Designing a nanobody against an Actinomycetota regulatory protein

The nanobody covers a patch of strands and neighbouring loops on its target, a regulatory protein from Actinomycetota. The strands present nonpolar isoleucine, leucine and alanine side chains, while glycines in the loops leave backbone open to hydrogen bonds.

Target sequence: MVEADVHKVRTFIRKEAVVRLPINTQNMQFIVATLPEAVIDFESKQPRIDSDGQPISAVGLIALGADGAEILSVKVAGQPKGLTQGSLVKVTGLLATTWQMGDRHGVSFRAEGIEPLNPPRTASAA

Starting nanobody: QVQLVESGGGLVQPGGSLRLSCAASGSIGSINLRGWYRQAPGKQRELVAHIINNGLTIYADSVKGRFTISRDNAKNTVYLQMNSLKPEDTAVYYCNEFGIRFRGGSPGDADSTNSWGQGTQVTVSS

Computed backbone of the complex, before any changes:
């Protein structure tokens, strides 16, 4: 819990003036680079839990777009199932969130869902 | 860095075929994607096709059913068979390889690279 000092709280709130940028994934493909891992809270050493009581997982994804590929660490509530390294996934609700803390800043990624893109429906004929 | 050598471009009539080759000097990491992007004059670069080291293929919708990507592991070479070529396929085709190398024991501790070829011209014209 943040200390009750009003000036300290207002400073943290200013530093948490976060820009949320929904990412259009229509022209992107996503490939599993690392399997889901529980996000561990640094202070408590316990798994981080979202407001609905679900553990948060981080998934390494290769985002393949118009200018090549990038690796992203994408957080998602729960633990996505059926992911294998090197497989395609559908990512829904991808959100980039900028953050600032003092003189440090960065971008974090979150998704509403990460699901396997289908097994083959006609693999028997090939 | 991976060195990429492309070949197989040229001039062809509509409905014709070409086969592009992309030979690599090596392969980086446990996950790598190799394939092609293309850029027509005055247009943005776009993804064409990629093959992942596990055999999975990715195609742009505009080329599905007409283009086939394949790999010869012994020659470390990726091929793009382009059939039923149309004037809108006219572009410089760039070979690309994206690789991920995991350092240390953490899945989130990954280095990535993009390597690009010099490009080969494909012209589809009467």
């Amino acid at each position: 819990m943040v200390e009750a000092d009003v000036h300290k709280v207002r400073t943290f709130i200013r530093k948490e003036a976060v820009v949320r940028l929904p990412i259009n994934t229509q022209n992107m493909q996503f490939i599993v680079a690392t399997l889901p891992e529980a996000v561990i809270d640094f202070e408590s050493k316990q798994p981080r839990i979202d407001s609905d009581g679900q553990p948060i997982s981080a998934v390494g994804l290769i985002a393949l777009g118009a200018d090549g590929a990038e690796i992203l660490s994408v957080k998602v509530a729960g633990q996505p199932k059926g992911l294998t390294q090197g497989s395609l996934v559908k990512v829904t609700g991808l959100l980039a969130t900028t953050w600032q803390m003092g003189d440090r800043h960065g971008v974090s990624f979150r998704a509403e869902g990460i699901e396997p893109l289908n097994p083959p429906r006609t693999a028997s004929a090939a | 860095q991976v060195q990429l050598v492309e070949s197989g471009g040229g001039l062809v009539q509509p409905g014709g075929s070409l086969r592009l080759s992309c030979a690599a000097s090596g392969s980086i990491g446990s996950i790598n994607l190799r394939g092609w992007y293309r850029q027509a004059p005055g247009k943005q670069r776009e993804l064409v096709a990629h093959i992942i080291n596990n055999g999975l293929t990715i195609y742009a919708d505009s080329v599905k059913g007409r283009f086939t990507i394949s790999r010869d592991n012994a020659k470390n070479t990726v091929y793009l068979q382009m059939n039923s070529l149309k004037p809108e396929d006219t572009a410089v085709y760039y070979c690309n390889e994206f690789g991920i190398r995991f350092r240390g024991g953490s899945p989130g501790d990954a280095d990535s690279t993009n390597s690009w070829g010099q490009g080969t011209q494909v012209t589809v014209s009467s």

All structures and outcomes here come from computation, not experiment. Each round mutates the template, the best design so far. Numbering runs sequentially along each chain and follows no antibody scheme.

Round 1. Binder Leu56 rests on target Leu88, Pro107 on target Thr34, and Asn114 hydrogen-bonds to the target's Ala69 backbone. Does Leu56Ser + Pro107Thr + Asn114Leu leave binding unchanged? Result: No, predicted binding goes down sharply. The variant cannot be placed reliably. Losing nonpolar contact and a hydrogen-bonding side chain may both matter.

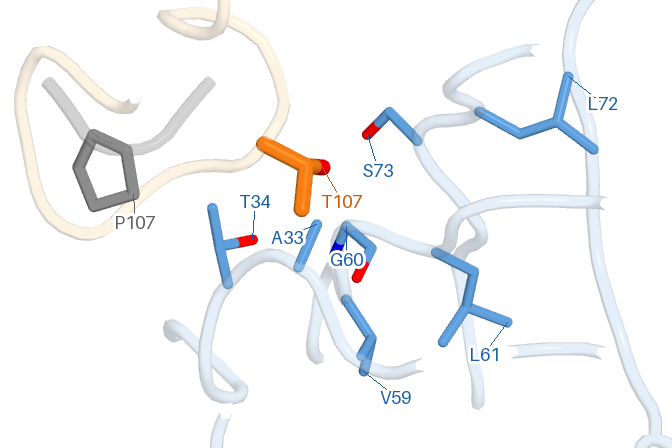
Pro107Thr, overlaid on the earlier pose near target Thr34 and Ser73, with the old side chain gray, the new orange and target residues blue. Only one of the repeated predictions is pictured each time, with dashes for its possible hydrogen bonds; only those that persist from model to model count as bonds in the text.

Round 2. Binder Ile58 touches target Gln29, Ile31 and Leu88; binder Phe98 covers target Ile62, Ala69 and Glu70. Would you estimate that Ile58Lys + Phe98Ile strengthens, weakens or preserves binding? Result: Weakens it greatly, by this estimate. No trustworthy pose emerges. A charge among nonpolar residues and a missing ring are both plausible causes.

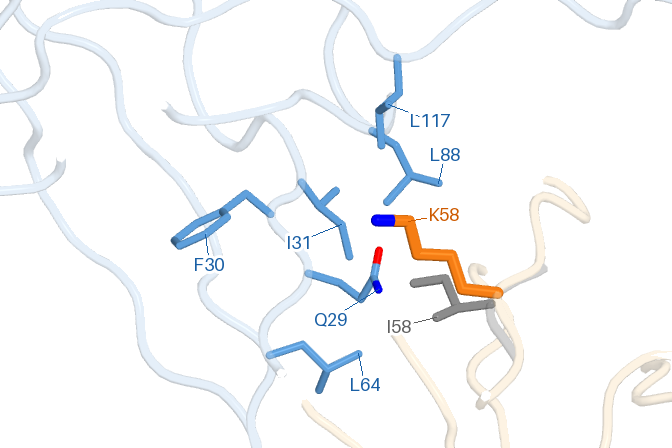
Ile58Lys, overlaid on the earlier pose near target Gln29, Ile31 and Leu88.

Round 3. Binder Ile31, in CDR1, meets target Ala33 and Gln85; Pro107, in CDR3, meets target Thr34. How should Ile31Leu + Pro107Val rank against the template? Result: Above it in predicted binding, and both mutations are kept. Leu31 touches target Ala33 and Ile62, while Val107 lies along target Ile71, Leu72 and Ser73. Wider strand coverage may explain the gain, though neither mutation is tested alone.

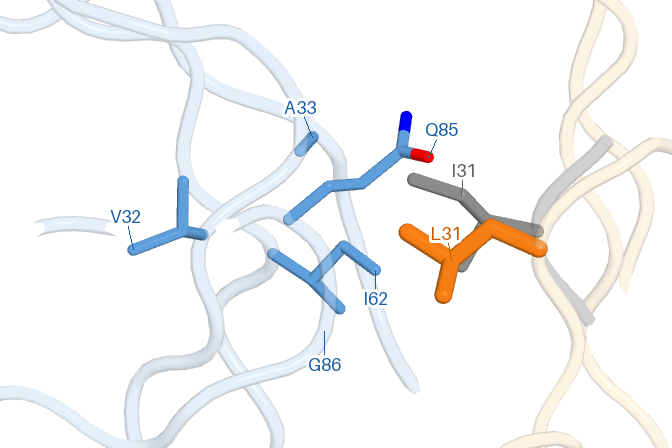
Ile31Leu beside target Ala33, Ile62 and Gln85.

Round 4. Binder Leu31 now sits against target Ala33 and Ile62. Could you say whether Leu31Phe is favourable? Result: Predicted to be about neutral, so leucine stays. The ring reaches target Ile62, Gln85 and Gly86, but binder Phe102 loses target Ala33, suggesting an even trade.

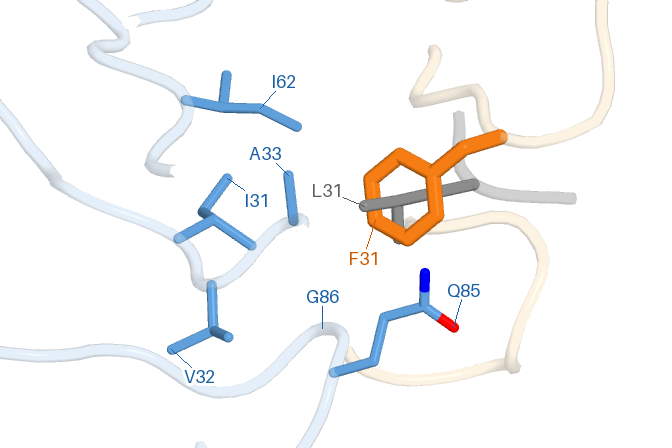
Leu31Phe beside target Ile62, Gln85 and Gly86.

Round 5. Binder Ile52, in CDR2, leans on target Ile31. Does Ile52Leu affect binding? Result: It seems to: predicted binding improves, and this becomes the template. Leu52 moves to target Gly86, binder Leu33 gains target Ile31 and Leu64, and binder Leu56 gains target Ile31. Shifting the side chain's branch point probably lets its neighbours settle closer.

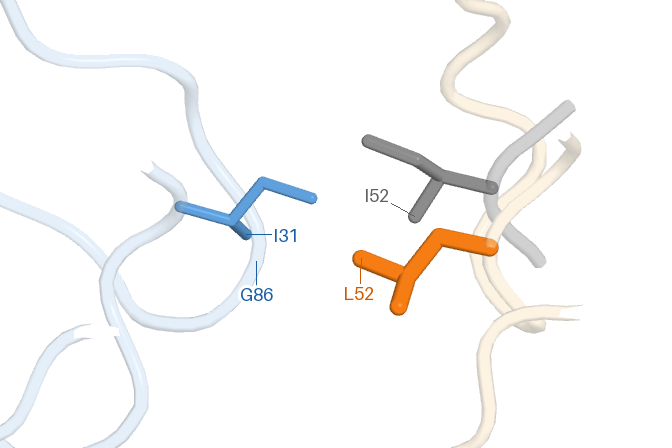
Ile52Leu beside target Ile31 and Gly86.

Round 6. Binder Asn54 hydrogen-bonds to the target's Gly86 backbone, Ile58 touches target Gln29, Ile31 and Leu64, and binder Phe98 spans target Ile62 and Ala69 through Ile71. Is binding enhanced by Asn54Pro + Ile58Phe + Phe98Met? Result: No, it is predicted to be greatly diminished. Pro54 loses the hydrogen bond, Phe58 touches only target Leu88, and Met98 gives up target Ile71. Any of these could contribute.

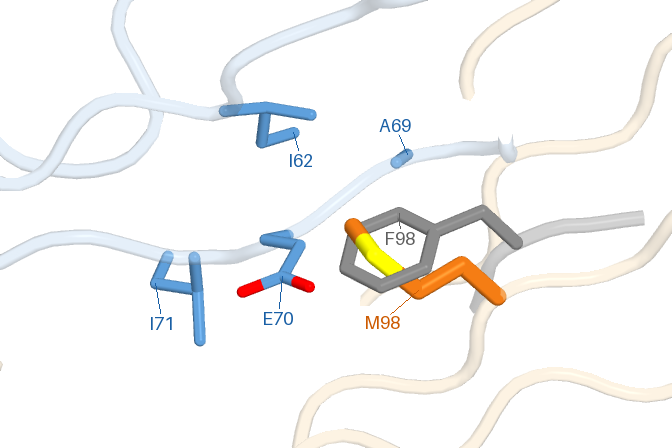
Phe98Met beside target Ile62, Ala69, Glu70 and Ile71.

Round 7. Binder Leu33 contacts target Ile31 and Leu64; binder Leu56 contacts target Ile31 and Leu88. Does Leu33Ile + Leu56Tyr leave binding unchanged? Result: No, modelled binding goes down. Ile33 turns to target Ile62, Tyr56 turns to target Gly86 and Ser87, and binder Asn54 loses its hydrogen bond. The new contacts apparently make poor replacements for those around target Ile31.

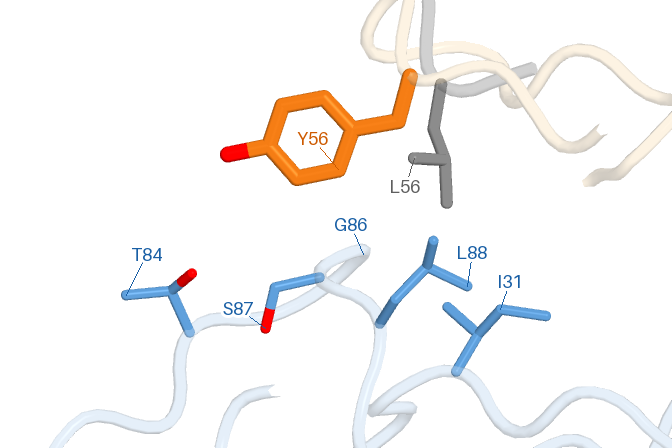
Leu56Tyr beside target Gly86, Ser87 and Leu88.

Round 8. Binder Ser30 and Gly99 have no lasting target contact, and Ser112 only grazes target Ile71. What is your estimate: does Ser30Asp + Gly99Arg + Ser112Thr strengthen, weaken or preserve binding? Result: Strengthens it, by this prediction, and all three join the template. Asp30 and Arg99 still have no regular partner, and Thr112 still grazes target Ile71. The contacts do not explain this gain.

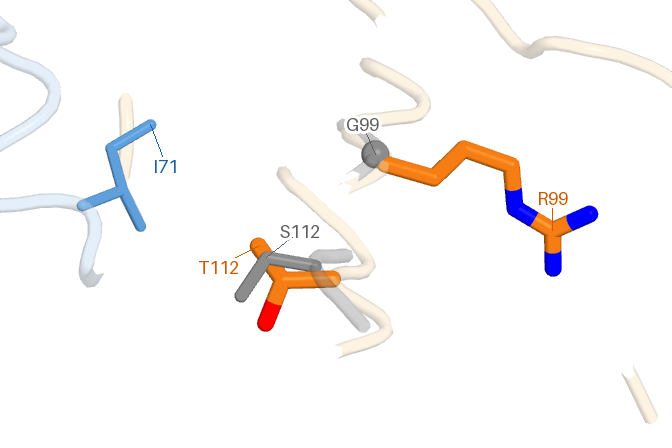
Ser112Thr and Gly99Arg, shown with target Ile71.

Round 9. Binder Leu52 touches target Gly86, Phe98 spans target Ile62 and Ala69 through Ile71, and binder Ile100 shares those two isoleucines. Where should Leu52Phe + Phe98Leu + Ile100Met rank against the template? Result: Below it in predicted binding. The nanobody shifts, with Phe52 on target Ala33 and Gln85, Leu98 keeping the same partners, and Met100 on target Ile71 and Ser73. Binder Leu33 leaves target Ile31 and Leu64, which may be part of the cost.

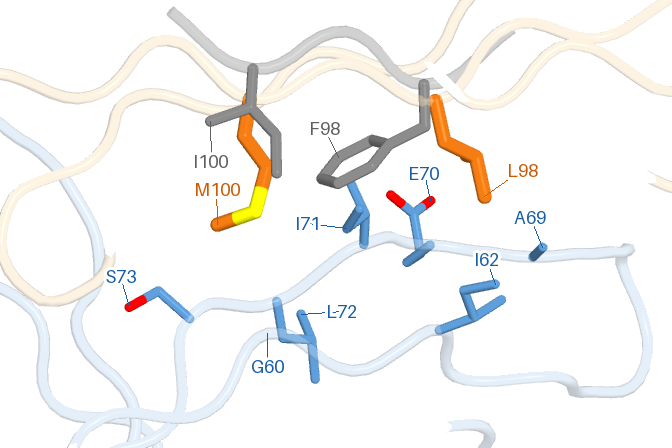
Phe98Leu and Ile100Met near target Ile62, Ile71 and Ser73, with the old binder overlaid on the new pose.

Round 10. Binder Ile58 nestles among target Gln29, Ile31, Leu64 and Leu88. Is Ile58Phe a favourable change? Result: No, it is predicted to be strongly unfavourable. Phe58 retains only target Ile31 and Leu88. Both side chains are nonpolar, so shape is the likely problem. This mutation could also account for much of the loss in round 6.

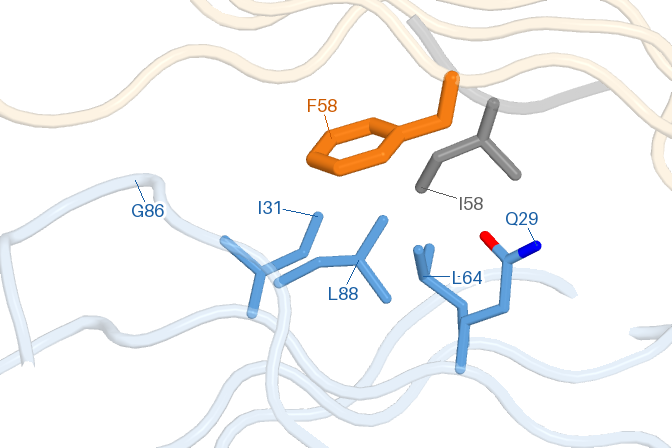
Ile58Phe among target Gln29, Ile31, Leu64 and Leu88.

Round 11. Binder Leu52 rests on target Gly86, and Phe98 on target Ile62 and Ala69 through Ile71. Does Leu52Asp + Phe98Ser affect binding? Result: It seems to: computed binding weakens greatly. Asp52 finds no stable partner. Ser98 hydrogen-bonds to the target's Ala69 backbone, while binder Tyr37 loses its bond to target Gly68. One new polar contact probably cannot repay so much lost packing.

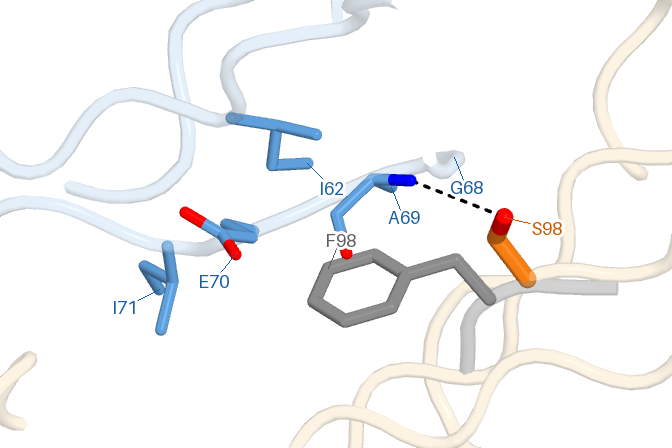
Phe98Ser beside target Ile62, Ala69 and Ile71.

Round 12. Binder Leu52 has just one partner, target Gly86. Is binding enhanced by Leu52Arg? Result: No, predicted binding is much diminished. Arg52 touches target Ile31 and Gly86 and hydrogen-bonds to the latter's backbone. However, binder Leu47 and His50 both lose target Leu64, and binder Tyr37 loses its bond to target Gly68. The long, charged side chain seems to gain locally while unsettling the wider interface.

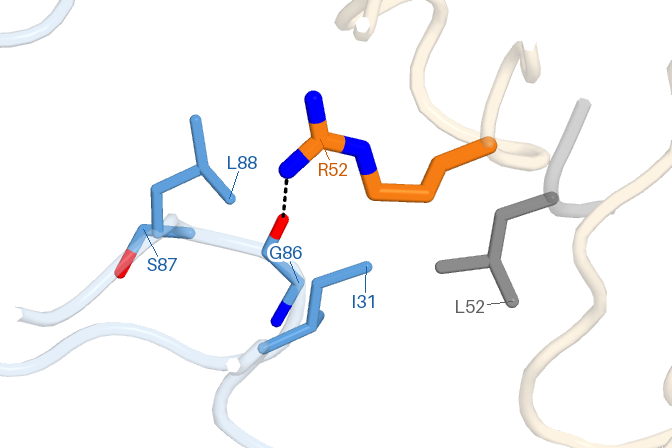
Leu52Arg beside target Ile31 and Gly86.

Round 13. Binder Ile100 lies against target Ile62 and Ile71. Does Ile100Trp leave binding unchanged? Result: No, predicted binding goes down. Trp100 keeps both partners, but binder Leu31 and Phe102 lose target Ala33. The bulky ring may crowd its neighbours away.

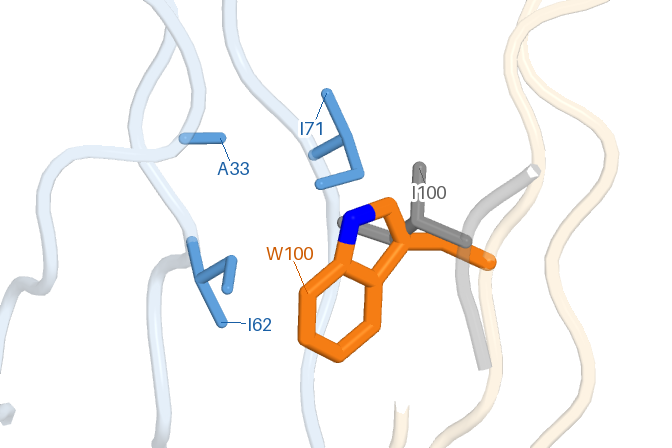
Ile100Trp beside target Ala33, Ile62 and Ile71.

Round 14. Binder Leu33 touches target Ile31 and Leu64, binder Leu56 touches target Ile31 and Leu88, and binder Ala110 has no regular partner. Would you expect Leu33Lys + Leu56Phe + Ala110Asn to strengthen, weaken or preserve binding? Result: Weakens it severely, by this prediction. Lys33 keeps only target Leu64, Phe56 moves to target Gly86 and Ser87, and Asn110 stays free. As in round 7, uncovering target Ile31 may hurt, perhaps compounded here by the charge.

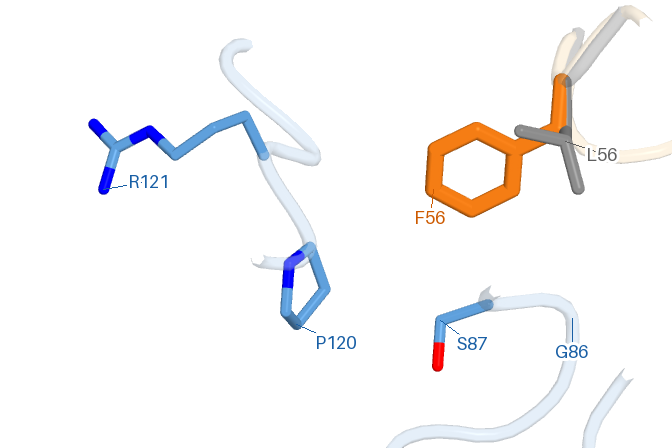
Leu56Phe near target Gly86 and Ser87, with the old binder overlaid on the new pose.

Round 15. Binder Ile58 meets target Gln29, Ile31, Leu64 and Leu88; binder Phe102 covers target Ala33 and Thr34. How should Ile58Val + Phe102Arg rank against the template? Result: Far below it in computed binding. Val58 reaches only target Gln29 and Leu64, and Arg102 makes no lasting contact. Thinner packing at either site could be responsible.

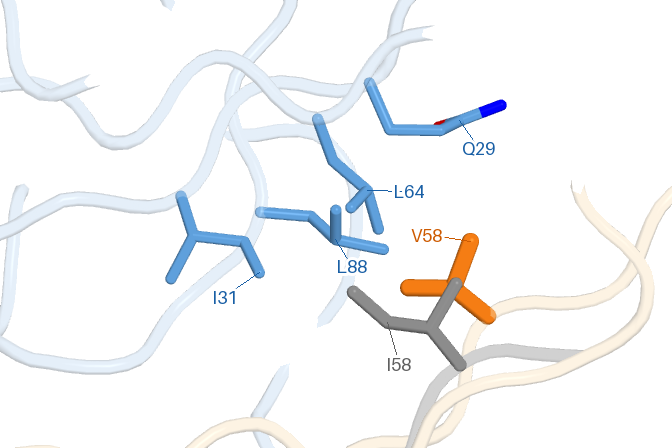
Ile58Val among target Gln29, Ile31, Leu64 and Leu88.

Round 16. Binder Leu33 and Ile58 share target Ile31 and Leu64, with Ile58 also reaching target Gln29 and Leu88; binder Ser106 has no regular partner. Is Leu33Phe + Ile58Thr + Ser106Thr favourable? Result: No, it is predicted to be very unfavourable. Phe33 touches target Ile31 and Ile62, Thr58 keeps only target Gln29, and Thr106 brushes target Thr34 and Glu37. A small polar residue at 58 is a likely culprit, though its effect is not isolated.

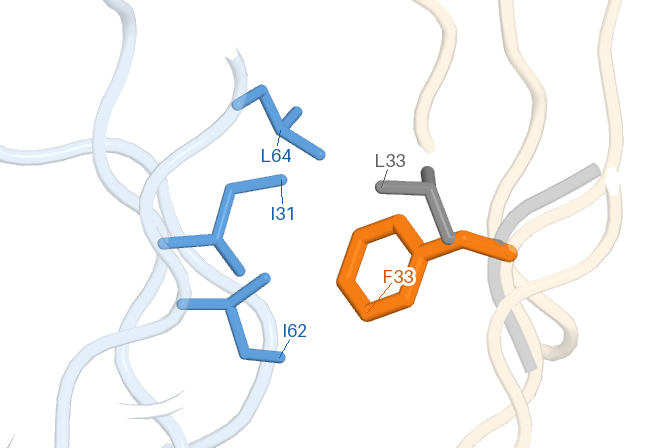
Leu33Phe beside target Ile31, Ile62 and Leu64.

The best design is the template from round 8, carrying Ser30Asp + Ile31Leu + Ile52Leu + Gly99Arg + Pro107Val + Ser112Thr. It is predicted to bind far better than the starting nanobody, and its interface is modelled with confidence.

Final nanobody: QVQLVESGGGLVQPGGSLRLSCAASGSIGDLNLRGWYRQAPGKQRELVAHILNNGLTIYADSVKGRFTISRDNAKNTVYLQMNSLKPEDTAVYYCNEFRIRFRGGSVGDADTTNSWGQGTQVTVSS

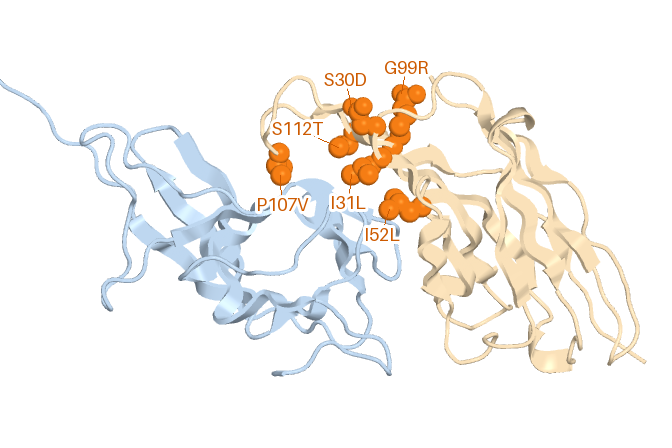
The final complex, with the target pale blue, the binder pale orange and the mutated side chains as orange spheres.

For this target, the predictions favour closely fitted, medium-sized nonpolar side chains. Binder Leu33, Leu56 and Ile58 cover the patch formed by target Ile31, Leu64 and Leu88, and every variant replacing Ile58 fares far worse. Beside them, leucine is the best residue tried at binder position 52. In CDR3, the favoured arrangement puts aromatic Phe98 and aliphatic Ile100 over target Ile62 and Ile71, with binder Phe102 over target Ala33 and Thr34. Binder Leu31 and Val107 help as a pair, and position 31 also tolerates phenylalanine. Binder Asp30, Arg99 and Thr112 help as a group, for reasons that remain unclear.

The predictions also favour keeping the hydrogen bonds from binder Tyr37, Asn54 and Asn114 to the target backbone. They argue against aromatic rings at binder positions 58 and 100 and arginine at 52. Less directly, the combined mutations argue against rings at 56 and against charged or small polar residues in place of the nonpolar core.